Designing a nanobody against a YlbF family regulator

The starting design is a 125-residue nanobody that sits against a largely helical surface of its target, a YlbF family regulator from Eubacteriales. All structures and binding effects described here are computed, not measured.

Target sequence: MNSELYLKASELAEAIHNSPEAIEVREAEKKIREDKVANNLNERWQKVYQRVQKDLEEGKELSEQDQRSIEFIEAKVENHPVLLNYMAAHNKFTALLQEINNILTGALQFDTADPEEDACITCPAHATCKDKDGNTECDKFISQNNNM

Starting nanobody: QVQLVESGGGSVQAGGSLRLSCAASGTTFSNYRYGWFRQAPGKEREGVAALGSGGRRTYYADSVKGRFTVSLDNAKNTVYLQMNSLKPEDTALYYCAASIPLTVPVRGFLGYDYWGQGTQVTVSA

This is the structural model for those sequences.
Amino acid sequence: MNSELYLKASELAEAIHNSPEAIEVREAEKKIREDKVANNLNERWQKVYQRVQKDLEEGKELSEQDQRSIEFIEAKVENHPVLLNYMAAHNKFTALLQEINNILTGALQFDTADPEEDACITCPAHATCKDKDGNTECDKFISQNNNM
Amino acid sequence: QVQLVESGGGSVQAGGSLRLSCAASGTTFSNYRYGWFRQAPGKEREGVAALGSGGRRTYYADSVKGRFTVSLDNAKNTVYLQMNSLKPEDTALYYCAASIPLTVPVRGFLGYDYWGQGTQVTVSA
Repeated sequence: MNSELYLKASELAEAIHNSPEAIEVREAEKKIREDKVANNLNERWQKVYQRVQKDLEEGKELSEQDQRSIEFIEAKVENHPVLLNYMAAHNKFTALLQEINNILTGALQFDTADPEEDACITCPAHATCKDKDGNTECDKFISQNNNM
Repeated sequence: QVQLVESGGGSVQAGGSLRLSCAASGTTFSNYRYGWFRQAPGKEREGVAALGSGGRRTYYADSVKGRFTVSLDNAKNTVYLQMNSLKPEDTALYYCAASIPLTVPVRGFLGYDYWGQGTQVTVSA
């Protein structure tokens, strides 16, 4: 990884860490640790979740024991406000990460887009937005990106 | 990967009933949780009804509780939505969806990764 990519990735990670979504998850995790019932349920939940994920990745049918454990955990979580709050917070944070991942994986598509068309989309009057010298903000943007 | 195909949509007058079906294939049916969602034109998609793992627990949006019943048939790998006392505001494209267990609470209608194409339900006054 070149140093520019490393720096920008590190800055993104810091922004994620300081996001309201990440803060909410950490606060919800603290509340779980402070509630003995929630903490015990969370530990059981994590163990069953890891086993279920492994089996699904391997294409296996879930065992009857795992099906019963899943049903028990789901029922208990639905009635525990601390665990419900954690799951809601975690879901918001996961959604944030998915948005970021979509931006990142979209990077392979930048080369198929017309950079001049993209610049003109952000400059709403590309064909008509000219200064008195005939230059547009789109022209300035394109010149800066080409740096050649 | 689970594949979901909805059927049973159509037009009906207010007060009428419809039964939607969702056939699941391409995986072991019992490994997933199932739910029903709907989207009216110009509105965000919303959860309607969902089953907990194993199909024993059911969850409903307040707007449909008492009128809609979600169920499944393991032998047919099919999820059902029985819709009674239909109102014009129930008009929407209805989707079947599937989720892996333990990722999010079922009552939140979140974390569904697999979706059908939808079936149209139209309720006239």

Residues are numbered sequentially along each chain, not by an antibody scheme. All three binding loops touch the target. CDR1 lies along target Leu56 and the loop around Glu61, while CDR2 faces the target's acidic Glu71, Glu74 and Glu78. CDR3 covers a hydrophobic patch around target Trp45 and reaches Asn91. Each variant is built from and compared with the parent, the best design so far. Mutations are always in the binder.

1. Does the Leu102→Trp variant retain less affinity than the parent? Prediction: Yes, it retains less. In CDR3, Leu102 nestles against target Trp45, Val48, Tyr49, Ile70 and Ile73, and its backbone hydrogen-bonds to Trp45. With tryptophan no reliable pose emerges, perhaps because the rings are too bulky for this patch.

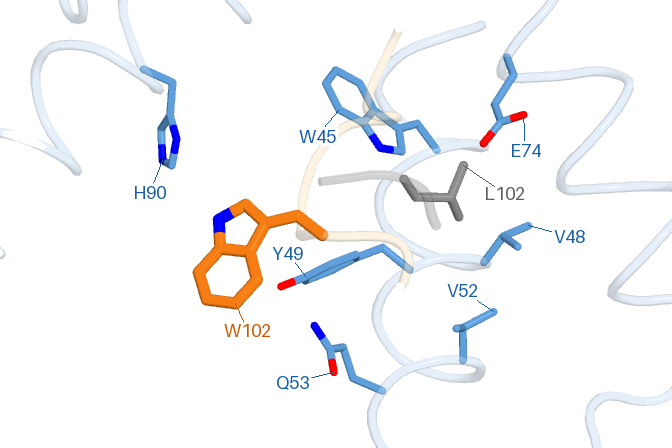
Leu102→Trp near target Trp45, Val48 and Tyr49, with the old side chain gray, the new one orange and target residues blue. These views use one predicted model apiece and draw its polar contacts as dashes; the discussion ignores those that don't recur across predictions.

2. What happens to binding when the nanobody carries Leu102→Val + Val106→Ile? Prediction: It probably deteriorates sharply, and the binder cannot be placed with confidence. Valine may be too short to fill leucine's place. Val106, also in CDR3, only grazes target Glu74 and Glu78 in the parent, but this variant cannot separate the two mutations.

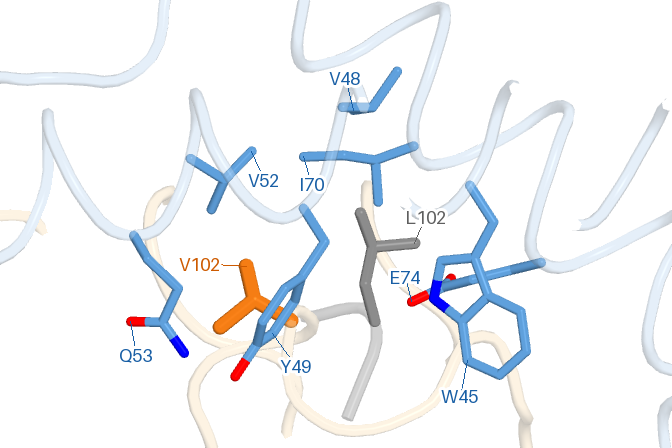
Leu102→Val beside target Trp45, Tyr49 and Ile70.

3. Would you estimate that Arg57→Gly improves, impairs or maintains binding? Prediction: It likely impairs it severely. Arg57 in CDR2 forms a salt bridge with target Glu74, hydrogen-bonds to the Glu71 backbone and rests on Ala75. Glycine offers neither charge nor reach, which may explain why no dependable pose remains.

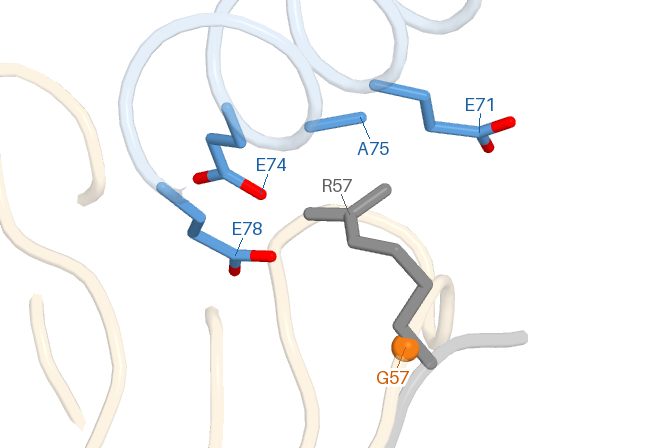
Arg57→Gly with target Glu71, Glu74, Ala75 and Glu78.

4. How does Gly52→Ser + Leu102→Ile affect complex formation? Prediction: It is strongly disfavoured, leaving the pose uncertain. Gly52 in CDR2 just brushes target Glu74, so serine might crowd that spot. Isoleucine branches nearer the backbone than leucine and might fit the hydrophobic patch poorly. Either could be responsible.

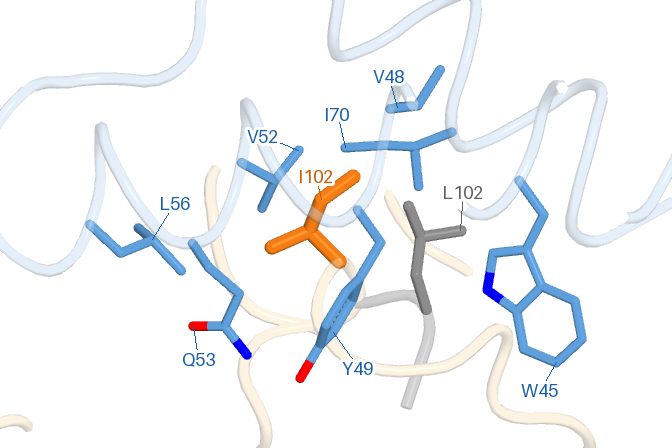
Leu102→Ile among target Trp45, Val48, Tyr49 and Ile70.

5. How does Ser99→Gly + Ile100→Pro compare with the parent in affinity? Prediction: It outperforms the parent and takes its place. CDR3 position 99 has no lasting target contact before or after. Ile100 leans on target Leu56, whereas proline only skims Gln53 and Leu56, and binder Arg33 loses its salt bridge to target Glu74. The contacts do not explain the gain; the pair may favour a better loop shape.

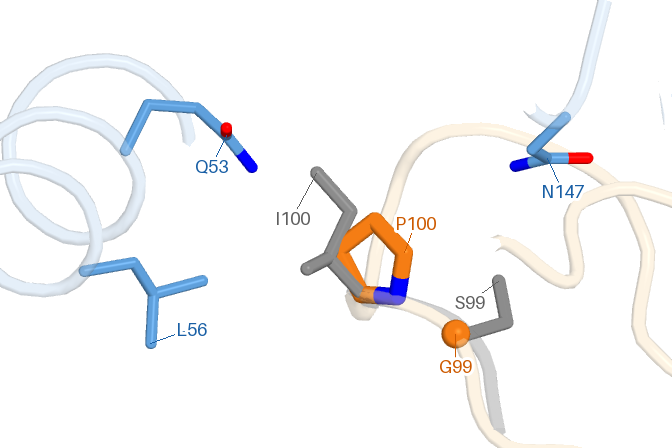
Ser99→Gly + Ile100→Pro with target Gln53 and Leu56.

6. Does the Tyr34→Trp variant retain less affinity than this new parent? Prediction: Yes, it retains less. Neither residue at this CDR1 position steadily touches the target, yet the pose moves. Despite new contacts elsewhere, binder Thr28 leaves target Glu61, and binder Asn31 loses target Leu56 and Lys60. The larger ring may disturb CDR1 from within.

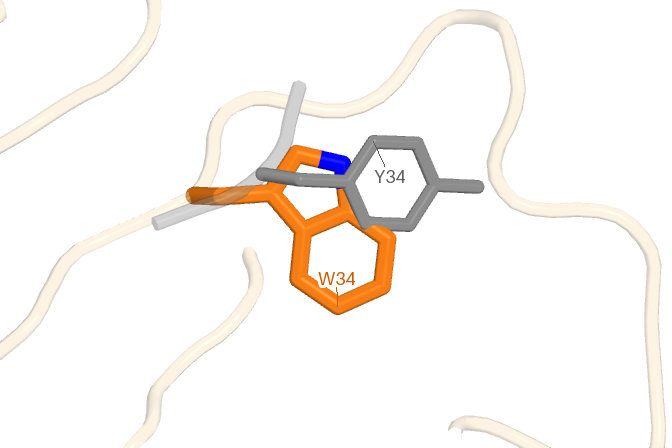
Tyr34→Trp, with no target residue close enough to draw.

7. What happens to binding with Val106→Ala? Prediction: It probably stays level, and the parent is kept. Val106 now lies against target Glu78 and hydrogen-bonds to it through its backbone. Alanine makes only glancing contact, while the binder's Leu102 backbone gains a hydrogen bond to target Glu74. Valine's extra bulk seems dispensable.

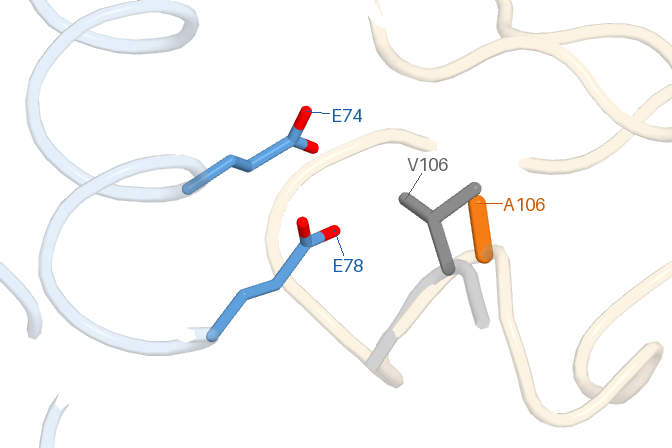
Val106→Ala near target Glu74 and Glu78.

8. Does Val104→His improve, impair or maintain binding? Prediction: It likely improves it, and this variant becomes the parent. In CDR3, valine scarcely reaches target Met87 and Asn91. Histidine both presses against Asn91 and hydrogen-bonds to it, suggesting that a polar ring suits this amide better.

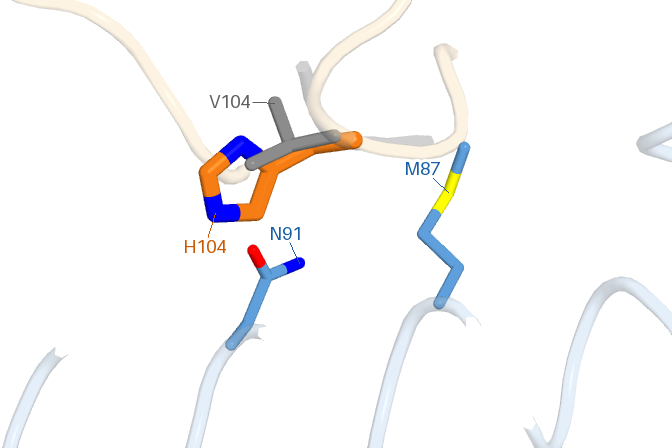
Val104→His beside target Met87 and Asn91.

9. What would you expect Gly52→Val + Arg57→Glu to do to complex formation? Prediction: It is heavily disfavoured, with no trustworthy pose. In this parent, Arg57 touches target Ala75 and pairs with Glu78, so glutamate probably brings repulsion. Valine could also crowd the spot where Gly52 approaches target Glu74. Their shares are unknown.

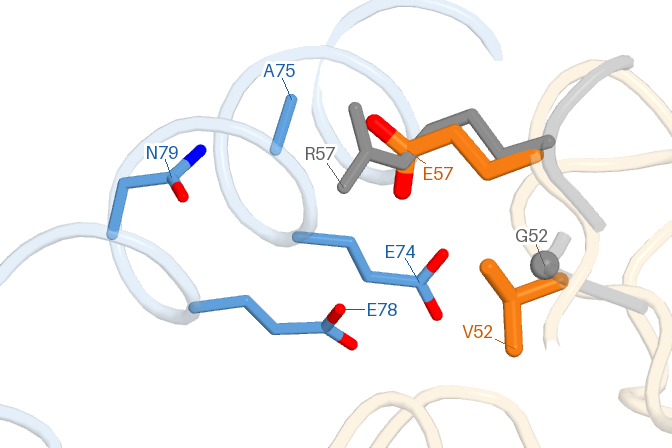
Gly52→Val + Arg57→Glu with target Glu74, Ala75 and Glu78.

10. How does the affinity of Arg33→Leu + Ser53→Val compare with the parent's? Prediction: It falls far short, and no convincing pose is found. Arg33 in CDR1 is only lightly in touch with target Glu74, but Ser53 in CDR2 hydrogen-bonds to it through both backbone and side chain. Together, the nonpolar replacements plausibly deprive that carboxylate of partners.

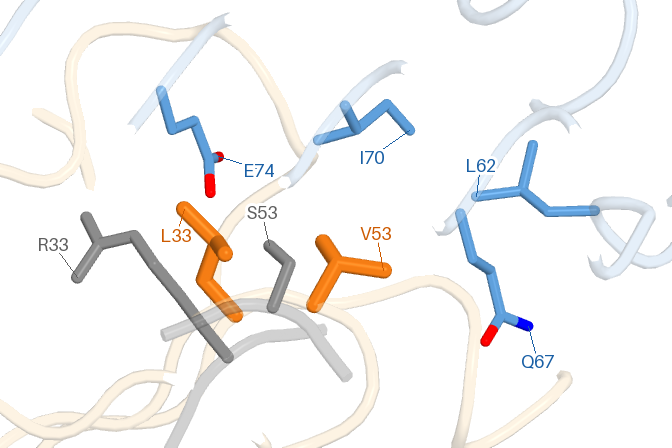
Arg33→Leu + Ser53→Val near target Gln67, Ile70 and Glu74.

11. Does His104→Thr + Val106→Arg retain less affinity than the parent? Prediction: Yes, it retains less. Threonine gives up histidine's hold on target Asn91, and arginine trades valine's contacts with target Glu78 for a faint touch on Leu84. Binder Thr103 and Pro105 also lose packing. CDR3 appears to loosen, though neither mutation can be singled out.

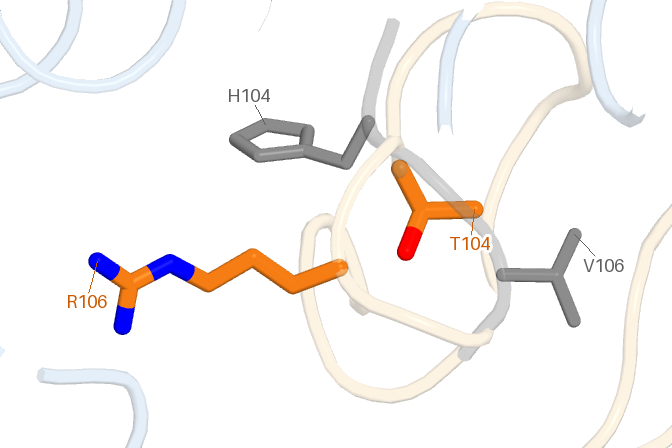
His104→Thr + Val106→Arg, with no target residue near enough to show.

12. What happens to binding when the nanobody carries Thr28→His? Prediction: It probably improves, making this the parent. In CDR1, threonine touches only target Glu61. Histidine lies against both Lys60 and Glu61 and hydrogen-bonds to the Gly59 backbone, apparently gripping that target loop more fully. The pose also adjusts, restoring the salt bridge from binder Arg57 to target Glu74.

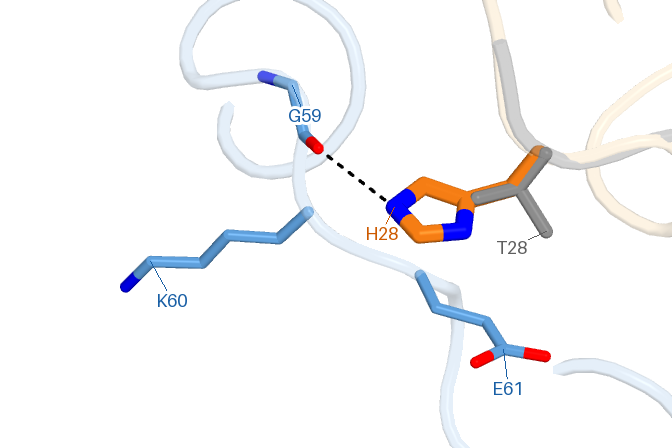
Thr28→His beside target Gly59, Lys60 and Glu61.

13. Does Leu102→Val alone improve, impair or maintain binding? Prediction: It likely impairs it greatly. Leucine's contacts with the patch around target Trp45 give way to an unresolved pose. This mutation is therefore damaging even without Val106→Ile, and hydrophobicity seems insufficient without the matching shape.

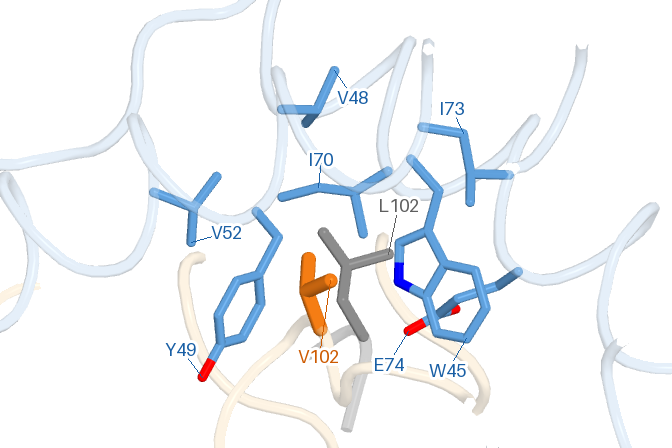
Leu102→Val with target Trp45, Val48, Tyr49, Ile70 and Ile73.

14. How does Arg56→Gly + Arg107→Lys affect complex formation? Prediction: It is essentially unaffected, so the parent stays. Glycine removes the CDR2 salt bridge to target Glu71. In CDR3, lysine preserves the backbone hydrogen bond to target Glu78 and adds packing there. Either that bridge matters little or lysine compensates.

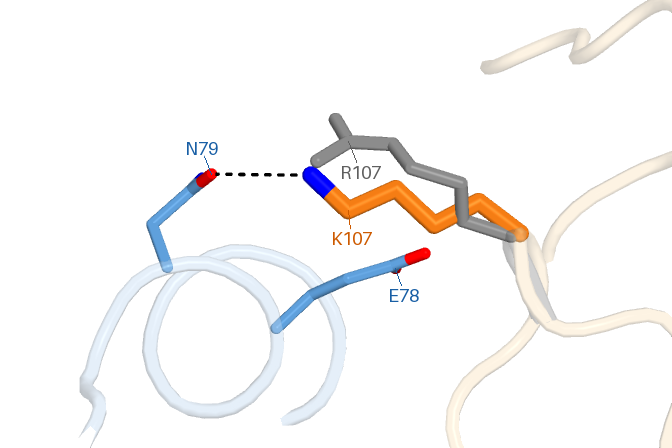
Arg107→Lys near target Glu78 and Asn79.

15. How does Val106→Gln compare with the parent in affinity? Prediction: It falls short. Valine rests on target Glu78, whereas glutamine merely brushes Met87 and Asn91 in an altered pose. Binder Leu110 gains target Thr94, but binder His104 loses its hold on target Asn91. A long polar side chain here may displace CDR3.

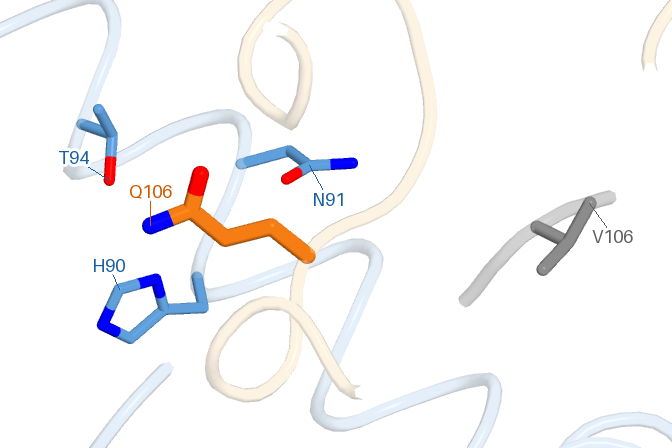
Val106→Gln with target His90, Asn91 and Thr94.

16. Does the Tyr59→Leu variant retain less affinity than the parent? Prediction: Yes, much less. Tyr59 in CDR2 lies against target Glu78 and hydrogen-bonds to it. Leucine, lacking both ring and hydroxyl, makes no stable contact. The binder shifts, and its His104 and Pro105 lose packing against target Asn91 and Glu78 respectively, suggesting that tyrosine steadies the wider interface.

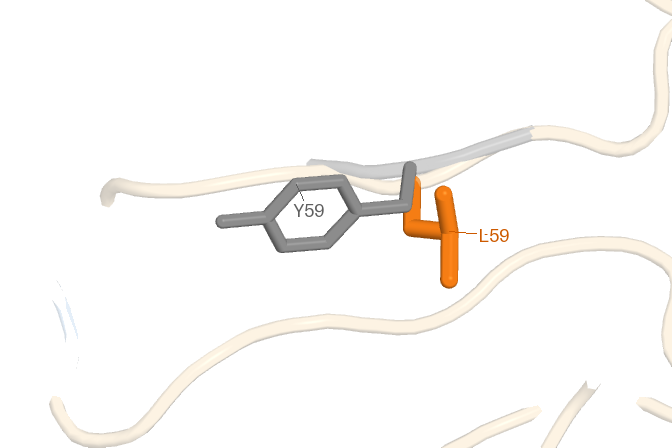
Tyr59→Leu, with no target residue within drawing distance.

The best design is variant 12, which carries Thr28→His + Ser99→Gly + Ile100→Pro + Val104→His. It is predicted to bind far better than the starting design, with moderate confidence in the modelled interface.

Final nanobody: QVQLVESGGGSVQAGGSLRLSCAASGTHFSNYRYGWFRQAPGKEREGVAALGSGGRRTYYADSVKGRFTVSLDNAKNTVYLQMNSLKPEDTALYYCAAGPPLTHPVRGFLGYDYWGQGTQVTVSA

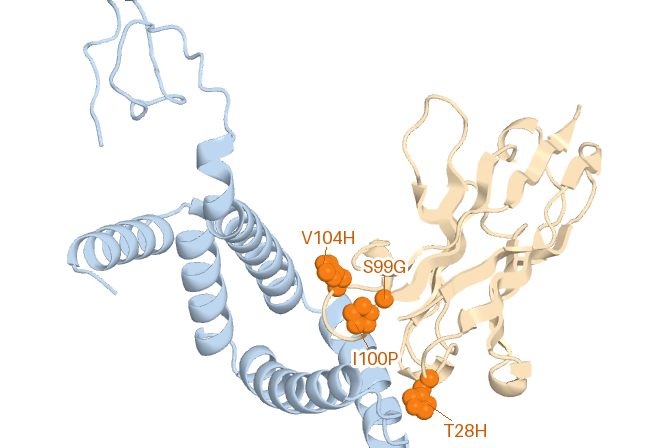
The final complex, with the target pale blue, the binder pale orange and side chains that differ from the start as orange spheres.

For this target, the predictions favour a closely fitted hydrophobic anchor beside polar partners for its glutamates. Binder Leu102 supplies the anchor at the patch around target Trp45. Binder Ser53, Arg57 and Tyr59 offer hydroxyls and positive charge to target Glu74 and Glu78. Histidines at binder positions 28 and 104 add packing and hydrogen bonds at the target's Gly59 loop and Asn91, and binder Gly99 and Pro100 are favoured as a pair. Binder position 106 suits a small nonpolar residue, valine or alanine, while Gly56 with Lys107 is tolerated.

The predictions argue against resizing the binder's Leu102, removing the charge of Arg57, replacing Tyr59 with leucine, enlarging Tyr34 or placing a long polar residue at 106. Changes at Gly52, Arg33 and Ser53, and isoleucine at 102, also deserve caution, though they are tested only in pairs.